A nanobody against a family I36 peptidase inhibitor from Stackebrandtia albiflava

The starting design is a 119-residue nanobody that sits across several strands and adjoining loops of its target, a family I36 peptidase inhibitor from Stackebrandtia albiflava (possibly one domain of the protein). All structures and outcomes described here are computed predictions, and none has been measured.

Target: MNTIRITRAAAVAAAVAAVTLSSPATAQAAPTEQLPPGVIALNDGEPCPDRTFCLYRDYSWQGPAFGIAEGYDVNLNHFDMGDTVSSWYNRTEMTAVITDVETMNYVILDPGMWMEESVVTNDTADWVTWRP

Starting nanobody: QVQLVESGGGLVQAGGSLRLSCTASGRNFRLLFVAWFRQAPGKEREFLATVNLSVDFTYYMDSVKGRFTISRDKGKNTVYLQMDSLKPEDTAVYYCTALAAGPDIEVYWGQGTQVTVSS

This is the structural model for those sequences.
């Protein structure tokens, strides 16, 4: 199985931002009281905080979102993203590794890197881990 | 480079037990995940169970839950698969695999060990 490494050069391709001004649109963070250690809920489309690995359901950093603090291993099935993550942003200083353990396919996101890739996360097979 | 070596396979009667071992060796690496797969003749490779070594989390597919147990030797780079209440349907080559972090992050596979369960 091949490793995919995302470099900062790929960041140039994702400059499209969708702006919606609809009211009374309700933007709600997912319930947070049972989140794994190191995980915070973000509001829909909330910009990724500093030192956070952010996961967004929709492309271009839109939709339901969660942040993972660097160094915390997290099973992606433990919080509700609607079964899909479609954009990712590593604003931490550690290399993140996203692994589907049922296939052992993985993606490496170095510090500062991002990607727009849909991954189905509706089972316990998908994890974020970190290069020590 | 990391090498994974499985051991403990063999022939056992239905209802019996076997313990498989997966030992990782090499220099300057840490195991992030270990997972067990099996492949029966003419069938696709099947994921069975995994352990995340950083948080001691284990997960089992329903087909083996309650019969198979992952454990590890924390002082060694060894993970075990205890297989109880074996059935002829469990006959397969069993593979361990690991995601390991060293100078690079890579997935490694063992060579496999045969488990044969006779009725």
């Amino acid at each position: 199985m091949n490793t995919i490494r995302i470099t900062r050069a790929a960041a140039v391709a994702a400059a499209v931002a969708a702006v919606t001004l609809s009211s009374p649109a309700t933007a709600q963070a997912a319930p947070t009281e049972q989140l794994p250690p190191g995980v915070i809920a973000l509001n829909d489309g909330e910009p990724c905080p500093d030192r956070t690995f952010c996961l967004y359901r929709d492309y271009s950093w839109q939709g339901p979102a969660f942040g993972i603090a660097e160094g915390y291993d997290v099973n992606l099935n433990h919080f509700d993203m609607g079964d899909t993550v479609s954009s990712w942003y590593n604003r931490t200083e550690m290399t993140a590794v996203i692994t589907d353990v049922e296939t052992m396919n993985y993606v490496i996101l170095d510090p500062g890197m991002w990607m727009e890739e849909s991954v189905v996360t509706n089972d316990t097979a998908d994890w974020v881990t970190w290069r020590p | 480079q990391v090498q994974l070596v499985e051991s403990g396979g063999g022939l056992v009667q239905a209802g019996g037990s076997l313990r498989l071992s997966c030992t990782a060796s090499g220099r300057n690496f840490r195991l992030l995940f270990v997972a067990w797969f099996r492949q029966a003749p003419g069938k696709e490779r099947e994921f069975l169970a995994t352990v995340n070594l950083s948080v001691d989390f284990t997960y089992y597919m329903d087909s083996v839950k309650g019969r198979f147990t992952i454990s590890r030797d924390k002082g060694k780079n060894t993970v075990y698969l205890q297989m109880d209440s074996l059935k002829p349907e469990d006959t397969a080559v069993y593979y361990c695999t690991a995601l390991a972090a060293g100078p690079d992050i890579e997935v490694y596979w063992g060579q496999g060990t045969q488990v044969t369960v006779s009725s």

Residues are numbered sequentially along each chain, not by an antibody scheme. The binder's Phe33, in CDR1, rests on target Val101, Trp127 and Thr129, while CDR2 covers Trp127 and hydrogen-bonds to Asp73. CDR3 lies along target Met104 and Tyr106 and reaches Arg131. Framework residues Phe37, Phe47 and Trp109 cover the target's Val101–Met104 stretch. All mutations are in the binder, and the starting design is the first running best.

Mutant 1. The combination p.Ser54Asp + p.Tyr59Phe + p.Gly102Lys is predicted to impair binding severely, and the model finds no reliable pose. In the starting design, Ser54 hydrogen-bonds to target Asp73, Tyr59 has no consistent contact, and the Gly102 backbone bonds to target Arg131. Placing aspartate near aspartate, or lysine near arginine, could cause repulsion, but the effects cannot be separated.

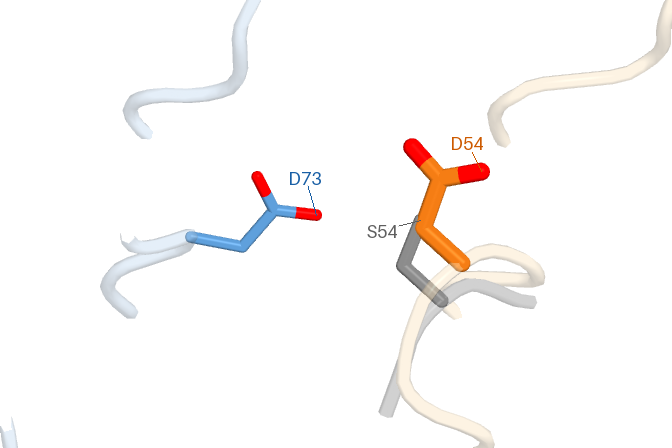
The p.Ser54Asp site and target Asp73, with the old side chain in gray, the new one in orange and the target in blue. Each close-up shows one of several predicted models, with close polar atoms joined by dashes; the discussion ignores those that don't recur across predictions.

Mutant 2. Alone, p.Tyr59Phe leaves predicted binding about the same. Neither ring has a lasting target contact at this CDR2 position, although binder Phe57 now touches target His78. This suggests that the previous loss involves the other mutations. Tyr59 is retained.

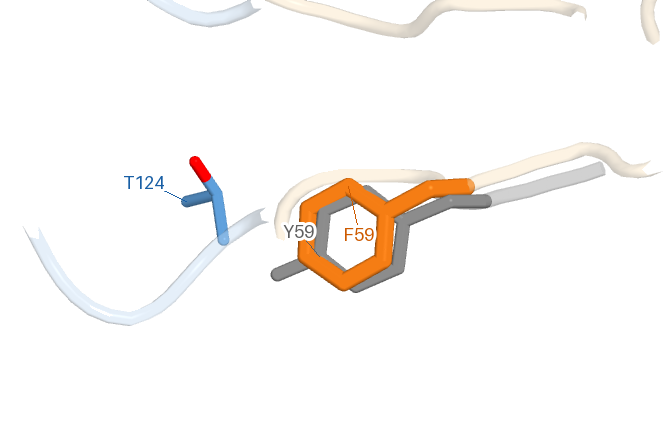
The p.Tyr59Phe site with target Thr124.

Mutant 3. With p.Asn52Met + p.Pro103Glu + p.Ile105Val, the model gives a predicted gain. In CDR2, Met52 trades the asparagine's hydrogen bond to target Asp73 for packing against it, and stays on Trp127. In CDR3, Glu103 preserves the backbone bond to target Arg131. Val105 keeps the isoleucine's contacts with target Val97, Ile108 and Arg131 and its backbone bond to Tyr106, against which it now also packs. Binder Tyr59 gains packing and a hydrogen bond with target Glu102. No single mutation can be credited, and all three enter the running best.

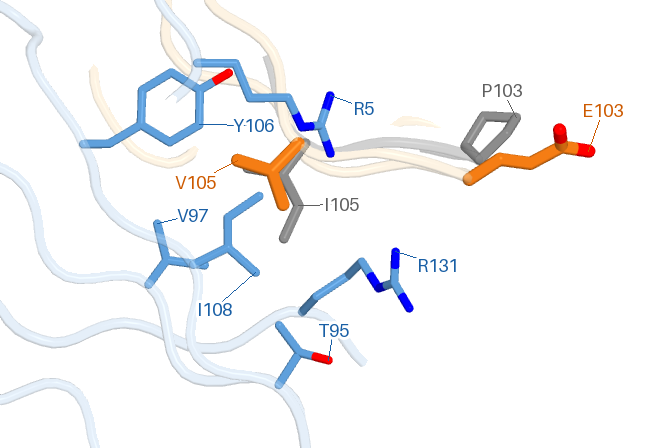
The p.Ile105Val and p.Pro103Glu sites with target Arg5, Val97, Tyr106, Ile108 and Arg131.

Mutant 4. The CDR1 mutation p.Phe33Ile is predicted to improve binding. Isoleucine keeps the ring's contacts with target Thr99, Trp127 and Thr129 and exchanges Val101 for Met104. Nearby contacts shift: binder Thr50 gains target Trp127 as Val55 loses it, and binder Leu99 moves from target Thr99 to Val97. A compact branched side chain may let the surfaces settle together better. This mutant becomes the running best.

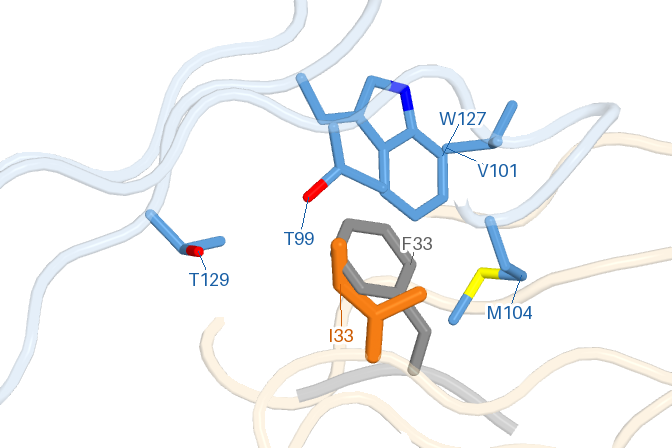
The p.Phe33Ile site with target Thr99, Val101, Met104, Trp127 and Thr129.

Mutant 5. For p.Val105Tyr, the predicted effect is strongly negative. Like valine, tyrosine packs against target Val97 and Arg131, and it adds contact with Trp130 and hydrogen bonds to the backbone of Trp130 and Arg131. However, binder Arg30 loses target Pro132. The large ring may displace the target's C-terminal end, at a cost the new bonds do not repay. Val105 stays.

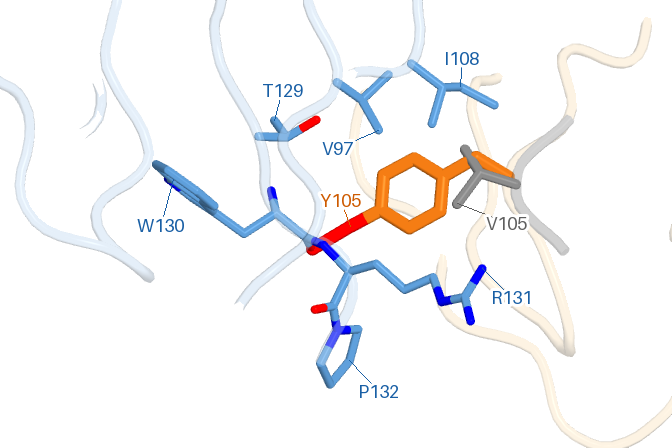
The p.Val105Tyr site with target Val97, Trp130, Arg131 and Pro132.

Mutant 6. The pair p.Ala35Pro + p.Glu106Lys is less likely to bind, by the model, and is dropped. Binder residue 35 still meets target Met104, and binder residue 106 still only grazes target Tyr106. The losses lie elsewhere: binder Phe37 leaves target Thr103, and Tyr59 leaves target Glu102. Proline lacks a backbone NH and could distort its strand, though the charge reversal may also contribute.

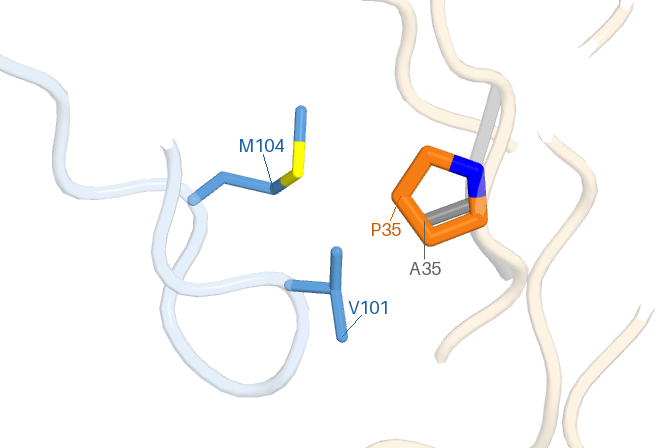
The p.Ala35Pro site with target Val101 and Met104.

Mutant 7. The predicted effect of p.Phe57Asn is neutral. The CDR2 phenylalanine lies against target Asn75, His78 and Trp127, whereas asparagine hydrogen-bonds to His78. A polar contact apparently substitutes for the ring at this partly polar patch. The running best is unchanged.

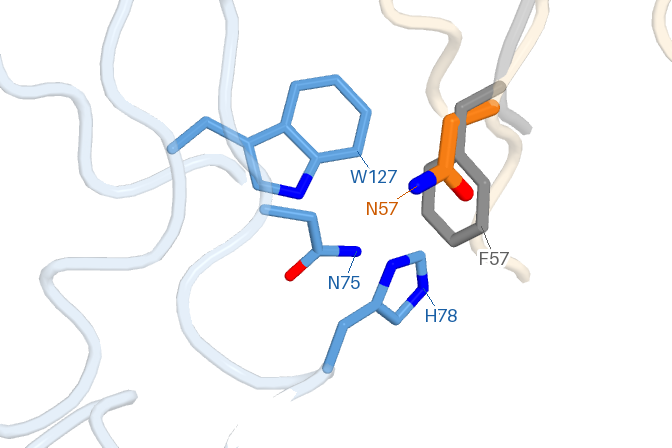
The p.Phe57Asn site with target Asn75, His78 and Trp127.

Mutant 8. Introducing p.Ala35Met brings a large predicted loss, with no dependable placement of the binder. Ala35 sits directly against target Met104, so there is probably little room for anything longer than its methyl group. Alanine is kept.

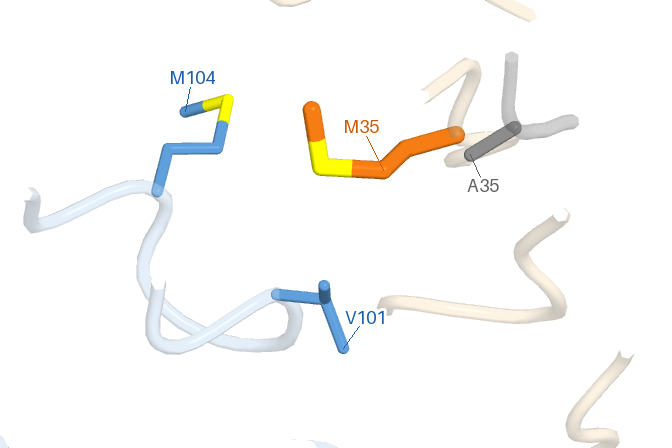
The p.Ala35Met site with target Val101 and Met104.

Mutant 9. The double mutant p.Ile33Asp + p.Ser54Tyr is far less likely to bind, by the model, and its pose is uncertain. Aspartate puts a charge where Ile33 packs among target Thr99, Met104, Trp127 and Thr129. Tyrosine puts a bulky ring where Ser54 bonds to target Asp73. Either could explain the result, and neither is carried forward.

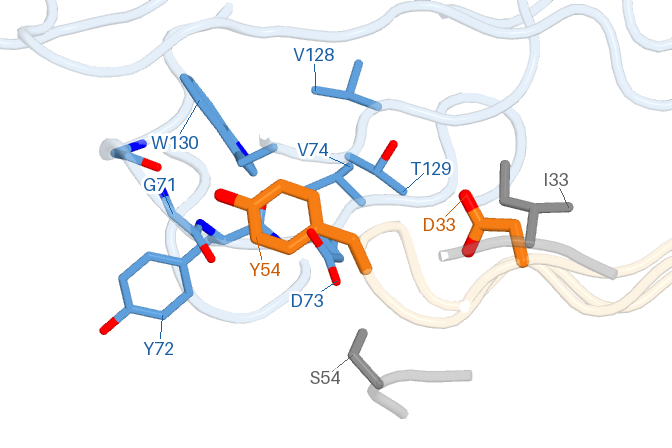
The p.Ile33Asp + p.Ser54Tyr variant laid onto the earlier design's pose, with target residues including Asp73 and Thr129.

Mutant 10. Together, p.Met52Trp + p.Thr97Ile are predicted to impair binding greatly, again without a settled pose. Flexible Met52 fits against target Asp73, Val74 and Trp127, and Thr97 in CDR3 touches target Met104. Both replacements are larger, so crowding is plausible at either site. The running best stands.

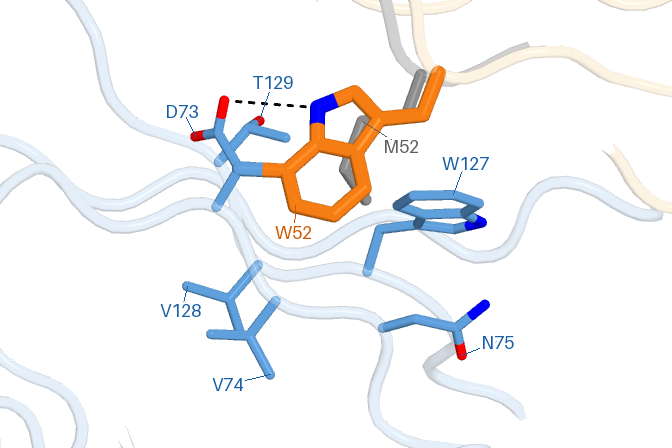
The p.Met52Trp site with target Asp73, Val74, Asn75 and Trp127.

Mutant 11. A large predicted loss follows p.Ser54Thr + p.Leu99Gln. Thr54 preserves the bond to target Asp73. In CDR3, Gln99 gives up leucine's packing on target Val97 and Tyr106 for hydrogen bonds to Thr99 and Thr129. Binder Ile33 also gains target Val101, and Asp104 forms a salt bridge with target Arg131. Lost hydrophobic packing is the likelier cause, although it is not tested alone. Both mutations are discarded.

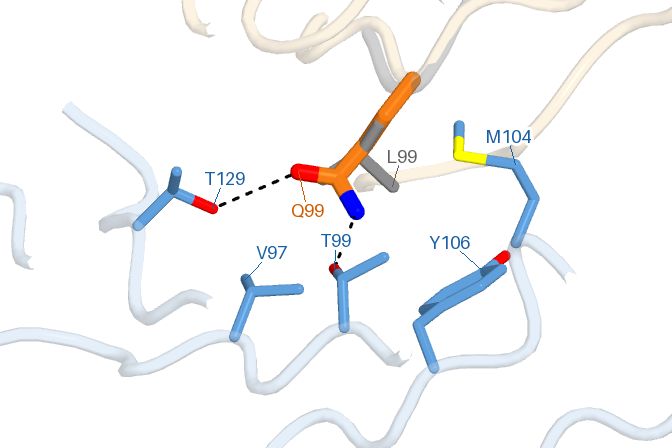
The p.Leu99Gln site with target Val97, Thr99, Tyr106 and Thr129.

Mutant 12. With p.Phe57Leu, predicted binding is essentially unchanged. Leucine keeps target His78 and Trp127 but loses Asn75. As with asparagine, the result suggests that this position does not need an aromatic ring. Phe57 remains in the running best.

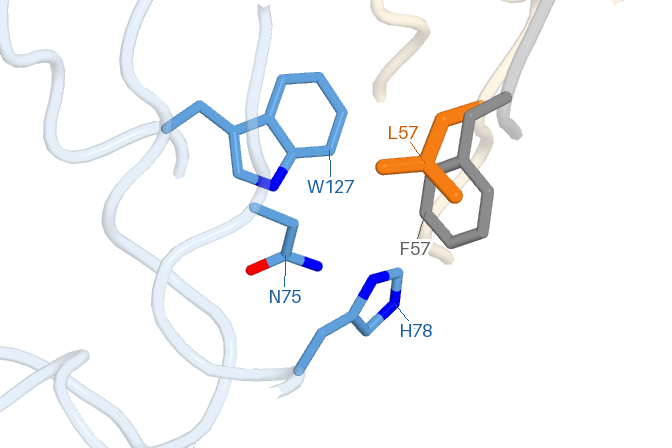
The p.Phe57Leu site with target Asn75, His78 and Trp127.

Mutant 13. The predicted effect of p.Ile33Leu + p.Val51Thr is sharply negative, and neither is kept. Leu33 holds target Thr99 and Met104 and gains Val101, but loses Trp127 and Thr129. Residue 51, in CDR2, only brushes target Trp127 in either form. Binder Ala35 and Phe37 lose target Met104 and Thr103, respectively, and Tyr59 loses its bond to target Glu102. Branching at position 33 may matter, but a polar Thr51 could also disturb the nanobody itself.

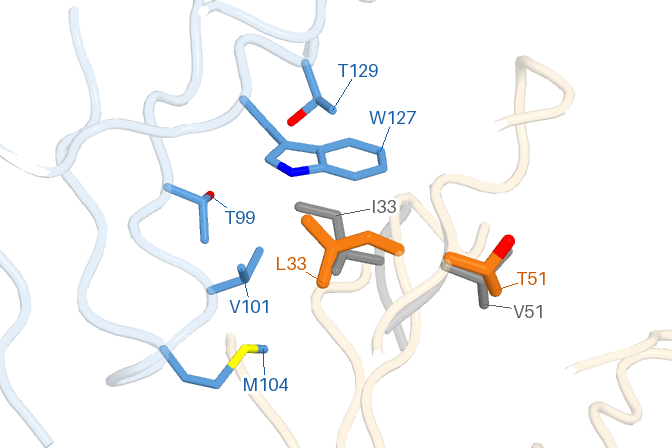
The p.Ile33Leu and p.Val51Thr sites with target Thr99, Val101, Met104, Trp127 and Thr129.

Mutant 14. The set p.Thr50Met + p.Phe57Asp + p.Asp104Ala gives no clear predicted change. Met50 keeps threonine's contacts with target Val101 and Trp127. Asp57 leaves Trp127 but adds hydrogen bonds to target Asn75 and His78, while Ala104 gives up a salt bridge to target Arg5. Gains and losses may cancel, and the set is not adopted.

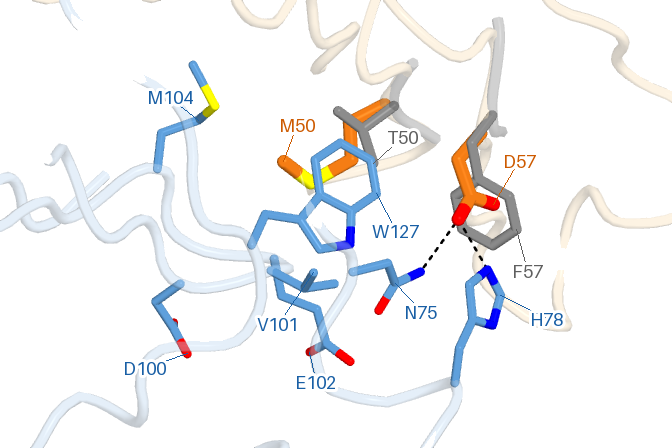
The p.Phe57Asp and p.Thr50Met sites with target Asn75, His78, Val101 and Trp127.

Mutant 15. The pair p.Arg30Thr + p.Phe57Glu is more likely to bind, by the model, and becomes the running best. In CDR1, Thr30 touches target Pro132 as arginine did. Glu57 leaves target Trp127 and both packs against and hydrogen-bonds to Asn75 and His78. A carboxylate suits these hydrogen-bond donors, but Asp57 made the same contacts in a neutral mutant, so the contacts alone do not explain the gain.

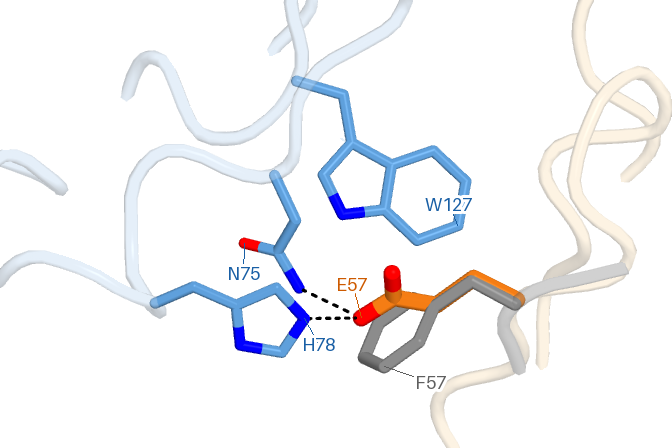
The p.Phe57Glu site with target Asn75, His78 and Trp127.

The best design overall carries p.Arg30Thr + p.Phe33Ile + p.Asn52Met + p.Phe57Glu + p.Pro103Glu + p.Ile105Val. It shows a large predicted gain over the start, and its interface is modelled with confidence.

Final nanobody: QVQLVESGGGLVQAGGSLRLSCTASGRNFTLLIVAWFRQAPGKEREFLATVMLSVDETYYMDSVKGRFTISRDKGKNTVYLQMDSLKPEDTAVYYCTALAAGEDVEVYWGQGTQVTVSS

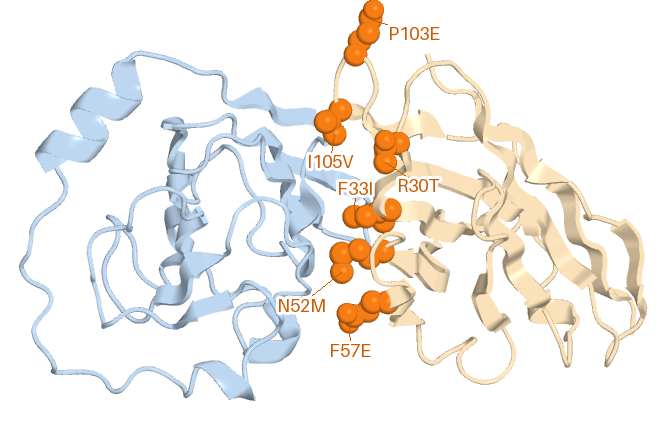
The whole final complex, with the target in pale blue, the binder in pale orange and side chains that differ from the start as orange spheres.

For this target, the predictions favor a compact, largely nonpolar center. Binder Ile33 packs among target Thr99, Met104, Trp127 and Thr129, with a small Ala35 against Met104. Leu99 and Val105 cover target Val97, and Met52 lies on Trp127. Around this center, the favored design has polar contacts from binder Ser54 to target Asp73, Tyr59 to Glu102 and Asp104 to Arg5, plus CDR3 backbone bonds to target Tyr106 and Arg131. Binder position 57 tolerates varied side chains, with glutamate facing target Asn75 and His78 in the best design.

The predictions argue most directly against bulk at binder positions 35 and 105. With less certainty, because the mutations came in combination, they disfavor leucine or aspartate at 33, aspartate or tyrosine at 54, enlargement at 52 or 97, and a polar residue at 99. Extra hydrogen bonds alone do not ensure a predicted gain.